Editing an antibody against an iron-sulfur cluster assembly protein

The target was an iron-sulfur cluster assembly protein from Methylobacteriaceae: MAITRDHVLKALSTVTVDRGGTTLPGSGRLSQVVIDAGGRVMFSISIDPSEAERFEPVRREAEGRVLALPGVSSVLASLTSERPNAPGPGAPRQS

The starting binder was an antibody Fv, with chains VH and VL: VH: EVQLQQPGPVLVKPGASVRMSCKASGYTSPLDPMNWVKQSHGKSLEWIGIISPLIDLTKYNQKFKGKATLTVDTSSSTAYMELNSLTSEDSAVYYCTRSNAFLYYGKYTDYWGQGTSVTVSS VL: DVVLTQTPLSLPVNIGDQASISCKSTKSLLTLNGISRFDWYLQKPGQSPQLLIYLASNRYSGVPDRFSGSGSGTDFTLKISRVEAEDLGVYYCFQSYGDGTFGSGTKLEIK

Modelled complex:
């Protein structure tokens, strides 16, 4: 009954990255999904640094959708960019 | 706004089975996960399990494996739990509960049914 | 398994008192991104549980600011700055790091 990569990808297909309805897995931005034996899930979303503010809600939604799945204990979804040492999007926004 | 409707109290005999419903209404996806929780009289809450129709996966608390069976009829937005081989220890209030569509990094649940009281009496 | 231990189990108060409830976890609830998977619920008499605080310190929509949550990892506290009659009931801590588990509850009641 372990969570699989396909389960995670199906959940991530409910997350869109633009107004045209492009899904996160279909966007070309999603890294390989890593799942360990304890149900910890990790992946990254490739962005340009100028997109960081726009993609933080996408990162949050992706994290939440995967965390809701049975058998998932924690999720780390990261925004990554092509530039070394570029400021990351930082911690999740809290208001 | 989301509402989860559960049936009223039931009285059952030991050894029988009971199946209770949880009908979701308001804004939700019928594919969203549903949790079930047991509350024995005067005792804490126990998580029973979670069903995800989206990925066709159900996970049970180990204590309830073989006791509870979770299903969903997505066409009617109704989740079900069946308890088998009832004993007096199964007498409790059973809640269905679900997260808001906006998931905030956790499995917390902000929508709860009113609960179904099950009494197992010889 | 993660065990949550609440103290006290019963907390008698007068209206207007400050109240404080502790919950301790046998395992760290801190996730890979630094967020503690820990929540507080209130169950008022005759009602279903209701969410008060999520992710240790965030008040759920409609929860008065006299409620505050704090802590990280294994040690968590809920404070009520001035208890009102509507706050009476049983408070449960909840961890969502693994398979969800609840604490045993703290009954907030009138002295």
């Amino acid at each position: 009954m372990a969570i699989t990569r396909d389960h995670v990808l199906k959940a991530l297909s409910t997350v869109t990255v633009d107004r045209g309805g492009t899904t996160l897995p279909g966007s070309g931005r999603l890294s390989q999904v890593v799942i360990d034996a304890g149900g910890r899930v990790m992946f990254s979303i490739s962005i340009d640094p100028s997109e960081a503010e726009r993609f933080e809600p996408v990162r949050r939604e992706a994290e939440g959708r995967v965390l809701a799945l049975p058998g998932v204990s924690s999720v780390l979804a990261s925004l990554t960019s092509e530039r070394p040492n570029a400021p990351g999007p930082g911690a999740p926004r809290q208001s | 706004e989301v509402q989860l409707q559960q049936p009223g109290p039931v009285l059952v005999k030991p050894g029988a089975s009971v199946r209770m419903s949880c009908k979701a209404s308001g804004y939700t996806s019928p594919l969203d996960p549903m949790n079930w929780v047991k509350q024995s009289h005067g005792k804490s809450l126990e998580w029973i399990g979670i069903i995800s129709p989206l990925i066709d996966l159900t996970k049970y608390n180990q204590k309830f494996k073989g006791k509870a069976t979770l299903t969903v009829d997505t066409s009617s937005s109704t989740a079900y739990m069946e308890l088998n081989s009832l004993t007096s220890e199964d007498s409790a209030v059973y809640y269905c509960t679900r997260s808001n569509a906006f998931l905030y990094y956790g499995k917390y649940t902000d929508y709860w049914g009113q609960g179904t009281s099950v009494t197992v009496s010889s | 398994d993660v065990v949550l231990t609440q103290t006290p189990l019963s907390l008698p108060v007068n209206i207007g008192d400050q109240a404080s409830i502790s919950c301790k976890s046998t395992k760290s609830l801190l996730t890979l991104n630094g967020i503690s998977r820990f929540d507080w619920y209130l169950q008022k008499p005759g009602q279903s549980p209701q969410l008060l605080i999520y992710l240790a310190s965030n008040r759920y929509s409609g929860v008065p600011d006299r409620f505050s949550g704090s802590g990280s990892g294994t040690d968590f506290t809920l404070k009520i700055s001035r208890v009102e009659a509507e706050d009476l009931g049983v408070y449960y801590c909840f961890q969502s790091y693994g398979d969800g588990t609840f604490g045993s509850g703290t009954k907030l009641e009138i002295k």

The site combined the target's helices around H7 to T14 and R60 to A68, a loop through P70, and strands carrying M42 and L76. CDR-H2 covered the first helix and the loop, CDR-H3 reached R60, and CDR-L1 lay against the strands. Numbering runs sequentially along each chain. All structures and binding effects were computed rather than measured.

The first variant changed P to E at VH position 33, which rested on target A68, and Y to R at VL position 97, which grazed target R40 and S73. Its engagement with the target was predicted to fade. No reliable complex emerged, so the cost of either new charge was unclear.

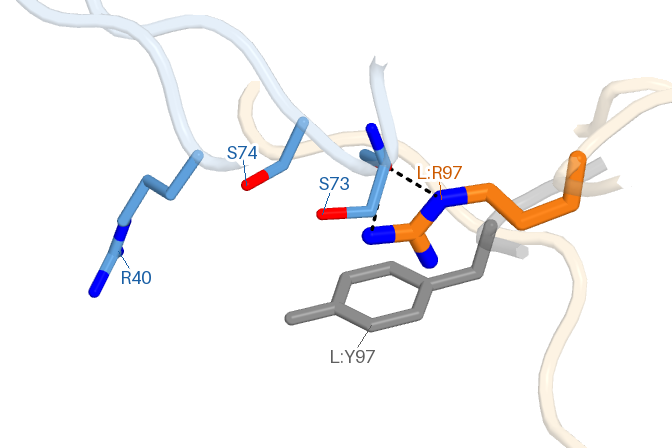
Y to R at VL position 97 near target R40 and S73, with the old side chain gray, the new one orange and the target blue. Dashes in these pictures mark polar contacts in a single prediction; a bond that most other predictions lack is treated as absent in the text.

The starting design remained the parent sequence, the base for further edits. Next came K to E at VH position 59, which touched target M1, P70 and G71, and Y to E at VH position 104, which lay against target R60. The pair was expected to impair binding. The model could not place the binder, and glutamate may have offered too little packing surface.

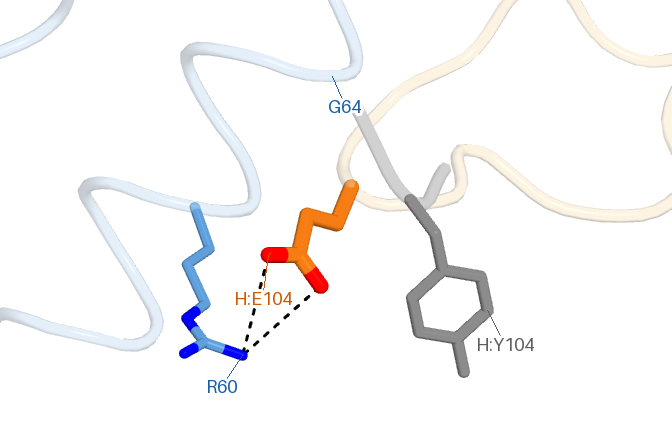
Y to E at VH position 104, near target R60 and G64.

Another variant paired S to K at VH position 52, against target P70, with T to V at VL position 31, against target S74. Carrying these, the binder was predicted to be weaker than the parent sequence. Its position was uncertain; lysine may have been too long for the space beside the proline.

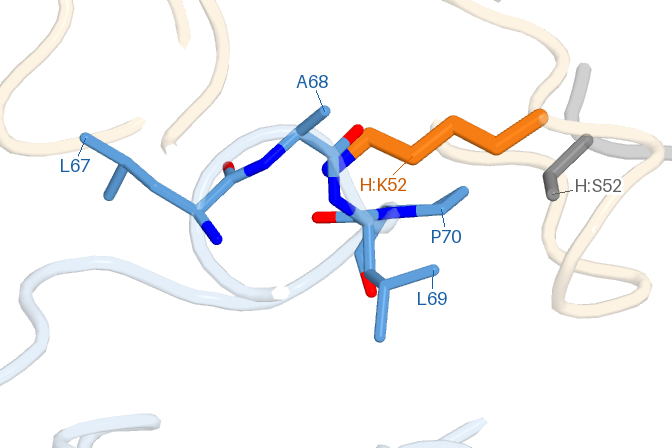
S to K at VH position 52, overlaid near target A68 and P70.

Four VH edits followed: I to R at position 50 and K to L at 59, both on target P70, Y to W at 104, on target R60, and G to P at 106, just reaching target L67. When they entered the parent sequence, predicted binding declined. No dependable arrangement was found. A charge against the target's proline, or a stiffened CDR-H3, could have been responsible.

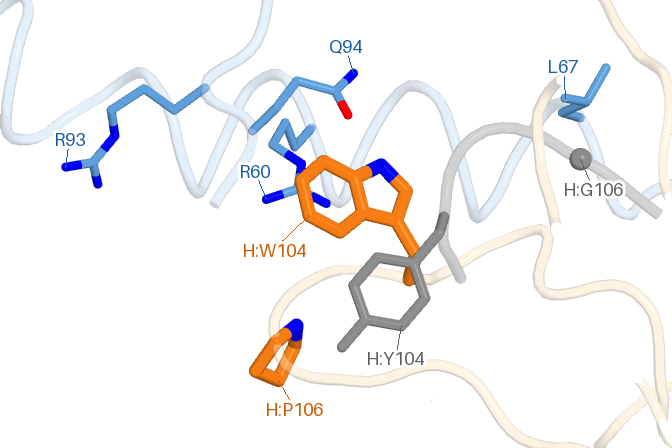
Y to W at VH position 104 and G to P at 106, overlaid near target R60 and L67.

P to R at VH position 33, on target A68, came with R to N at VL position 37, on target L67. Against the parent sequence, they were predicted to leave a poorer binder. The contacts were unresolved, though asparagine may have lacked arginine's reach.

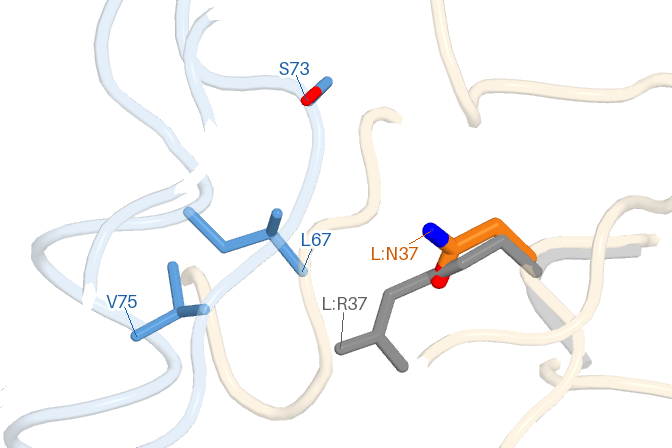
R to N at VL position 37, overlaid near target L67, S73 and V75.

In VH, L to V at position 54 and I to L at 55 altered residues covering target H7, K10, A11 and L69. With them came Y to D at VH position 105, on target R60, and L to H at VL position 32, on target M42 and L76. This variant's modelled engagement weakened. It had no clear placement, perhaps because polar groups had replaced useful hydrophobic surface.

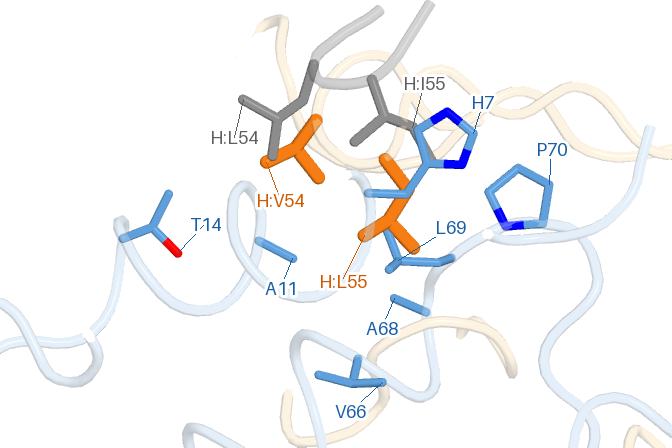
L to V at VH position 54 and I to L at 55, overlaid near target H7, A11 and L69.

The next VH edits were M to S at position 34, A to M at 101 and F to Y at 102, all at sites without steady target contact, plus Y to W at 104, on target R60. Together they were predicted to improve binding greatly, and this variant became the parent sequence. VH M101 now packed against target L67, VH Y102 brushed G64 and R65, and VH W104 spread across R60, E63 and G64. VH S34 still made no lasting contact.

The gain plausibly came from covering more of the helix, where glycine leaves room for a broad ring and leucine suits a flexible, nonpolar methionine. No single edit could be credited, and the same tryptophan had already appeared in a losing variant.

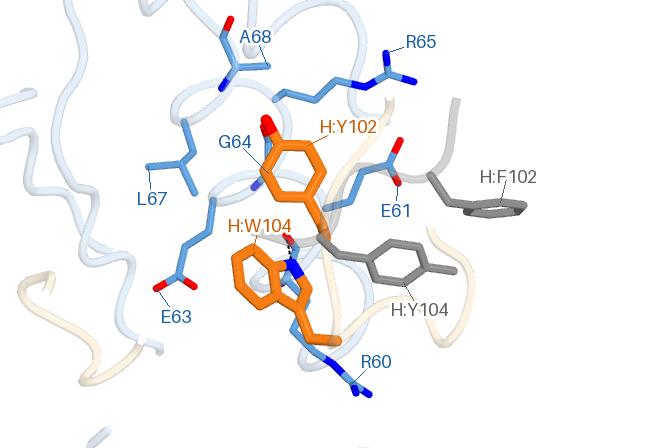
Y to W at VH position 104 and F to Y at 102, overlaid near target R60, E63, G64 and R65.

L to G at VH position 57, on target M1, H7 and P70, was joined by three VL edits: L to N at position 32, on target R40, M42 and L76; I to V at 35, grazing L67; and Y to K at 97, on S73. With these, the binder was expected to be far weaker than its new parent sequence. No convincing complex formed, possibly because both leucines had supplied important nonpolar packing.

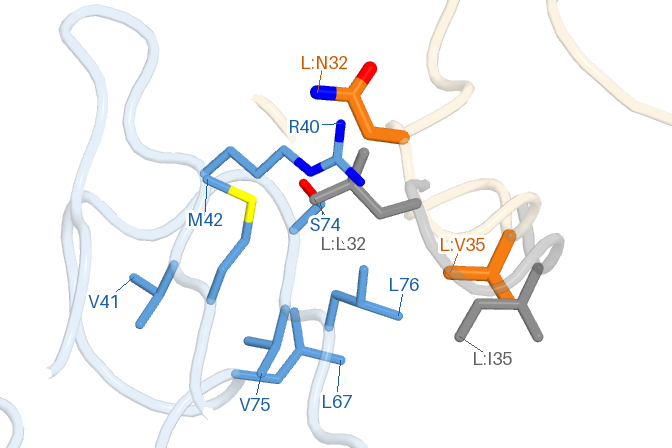
L to N at VL position 32 and I to V at 35, near target M42, L67 and L76.

In CDR-H3, Y to S at VH position 102, W to Y at 104 and Y to F at 105 changed the rings along target R60 to R65. They came with Y to L at VL position 97, on target S73. Once they were introduced, modelled binding fell sharply. The binder's placement was unclear, but reduced aromatic cover of the helix was a plausible cause.

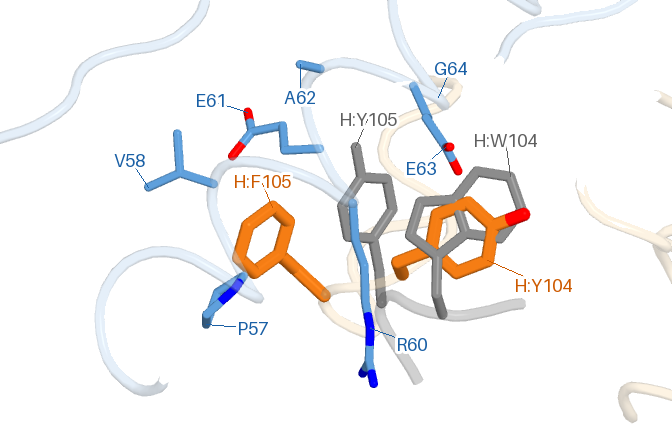
W to Y at VH position 104 and Y to F at 105, near target R60, E63 and G64.

Y to D at VH position 105, on target R60, was then paired with L to K at VL position 32, on target R40, M42 and L76. The prediction was a much poorer binder, with no trustworthy geometry. Lysine probably suited neither the greasy patch nor its neighboring arginine, while aspartate gave up a ring's packing.

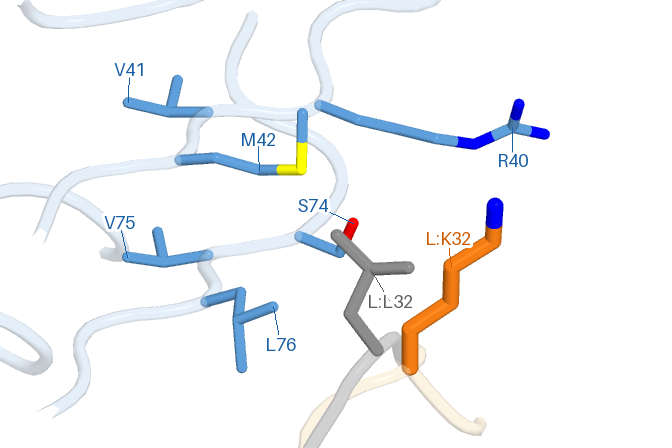
L to K at VL position 32, near target R40, M42 and L76.

In CDR-H1, D to Q at VH position 32 replaced a salt-bridge partner of target R65, and P to G at 33 replaced a residue skimming target A68. Predicted engagement faded a great deal. The complex was unresolved; lost charge pairing and a floppier loop were both possible reasons.

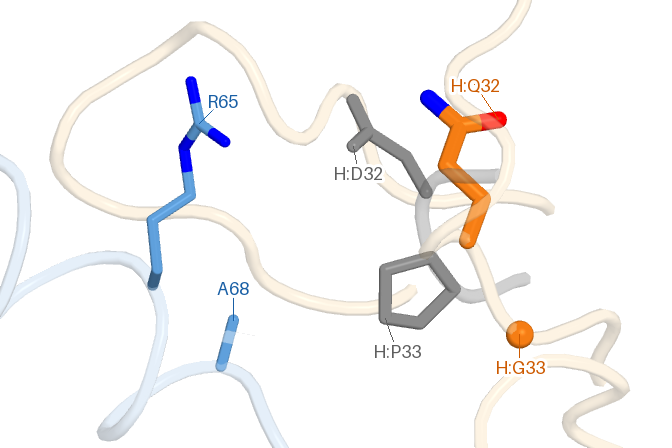
D to Q at VH position 32 and P to G at 33, near target R65 and A68.

Y to I at VH position 102, lightly touching target G64 and R65, accompanied N to T at VL position 33, hydrogen-bonded to target E63. These edits were expected to impair binding severely. No new contacts could be trusted, but the shorter threonine may have missed the glutamate, and branched isoleucine may have fitted the helix poorly.

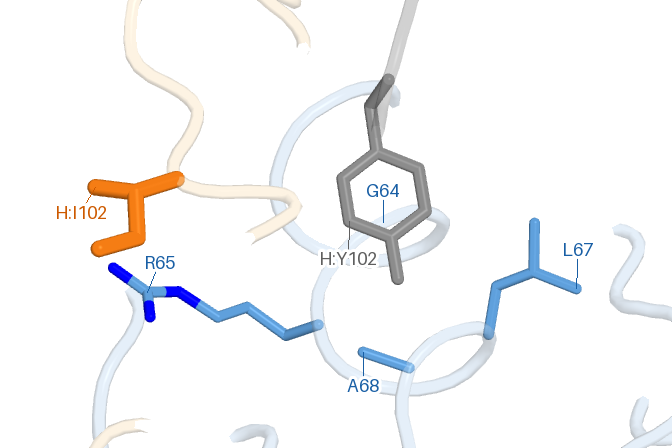
Y to I at VH position 102, overlaid near target G64 and R65.

Another variant combined L to R at VH position 54, on target K10, A11 and T14; Y to L at VH 105, on R60; I to N at VL 35, grazing L67; and Y to L at VL 97, on S73. Carrying them, the binder was predicted to be far weaker than the parent sequence. It shifted, with VH R54 keeping only target T14 and VH L105 losing contact, while the VL positions kept their partners. Despite new helix contacts elsewhere, VH S52 and K59 came off target P70. Arginine near target K10 may have unsettled CDR-H2.

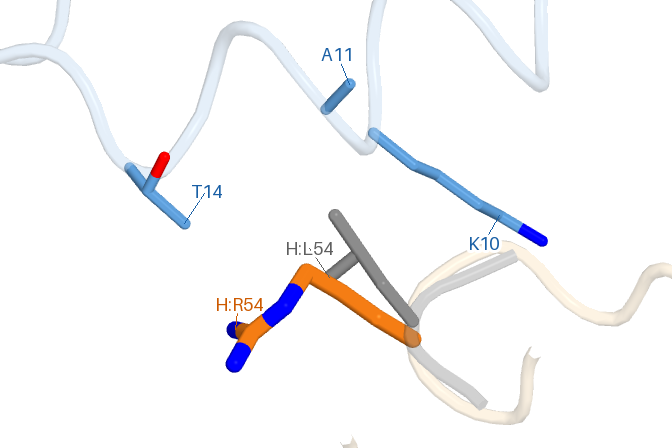
L to R at VH position 54, near target K10, A11 and T14.

W to Y at VH position 104 and Y to Q at 105, both on target R60, came with L to I at VL position 32, on target R40, M42 and L76, and Y to N at VL 97, on S73. With these introduced, predicted binding declined steeply. VH Y104 retained tryptophan's partners and hydrogen-bonded to target E63, and VH Q105 bonded to E61. However, VL I32 traded its patch for target S74, and VL N97 only grazed V72. The added hydrogen bonds apparently could not repay the lost packing.

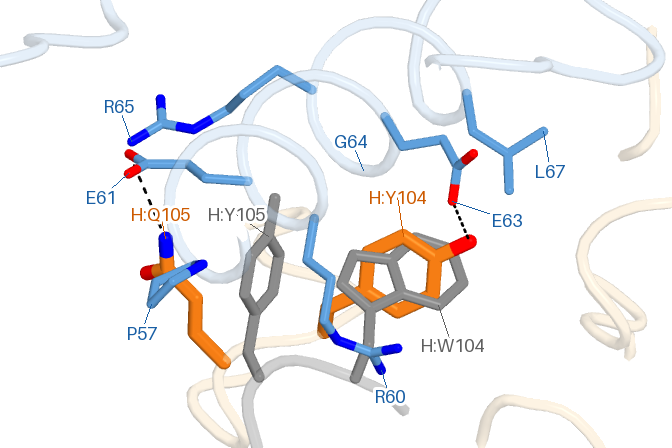
W to Y at VH position 104 and Y to Q at 105, near target R60, E61 and E63.

L to M at VH position 31 and P to F at VH 53 changed residues with no steady target contact. They were predicted to make a better binder than the parent sequence, and were kept. VH M31 reached target T14 and R65, while VH F53 had no lasting partner. Elsewhere, VH L57 gained target I3 and VL Y97 gained S74. Methionine may have helped by spanning the helices, though replacing the proline could also have adjusted CDR-H2.

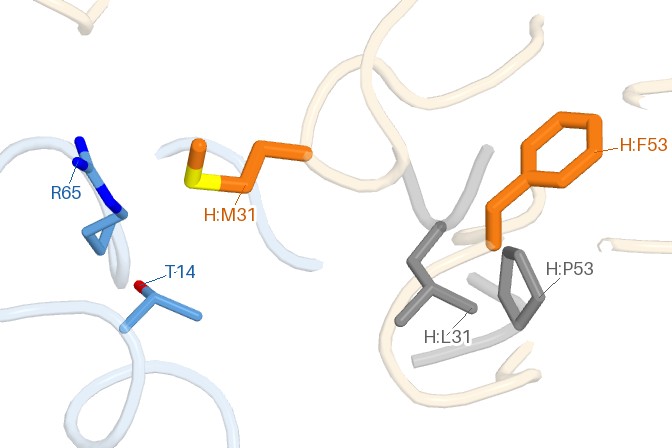
L to M at VH position 31 and P to F at 53, overlaid near target T14 and R65.

That variant was the best overall, predicted to bind far better than the start. It carried M31, S34, F53, M101, Y102 and W104 in VH, with VL unchanged: VH: EVQLQQPGPVLVKPGASVRMSCKASGYTSPMDPSNWVKQSHGKSLEWIGIISFLIDLTKYNQKFKGKATLTVDTSSSTAYMELNSLTSEDSAVYYCTRSNMYLWYGKYTDYWGQGTSVTVSS VL: DVVLTQTPLSLPVNIGDQASISCKSTKSLLTLNGISRFDWYLQKPGQSPQLLIYLASNRYSGVPDRFSGSGSGTDFTLKISRVEAEDLGVYYCFQSYGDGTFGSGTKLEIK

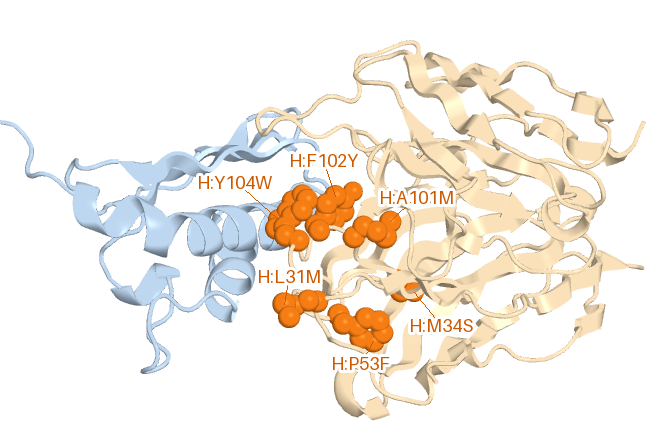
The final complex, with the target pale blue, the binder pale orange and the changed side chains as orange spheres.

For this target, the predictions favored broad nonpolar packing edged by hydrogen bonds. In VH, that meant aliphatic I50, L54, I55 and L57 over the target's first helix and P70, with a small S52 alongside. Aromatic Y102 and W104 covered the helix from target R60 to A68, and flexible M31 lay between the helices. In VL, it meant L32 on target M42 and L76, Y97 on S73 and S74, N33 hydrogen-bonding to E63, and the long R37 bonding to the backbone of target L67, V72 and S73.

Because edits always came in groups, these preferences remained inferences. The predictions generally disfavored adding charge at hydrophobic contacts, shrinking the CDR-H3 rings, or replacing VL L32, even with isoleucine. They favored preserving that core and extending it from nearby positions that had not yet reached the target.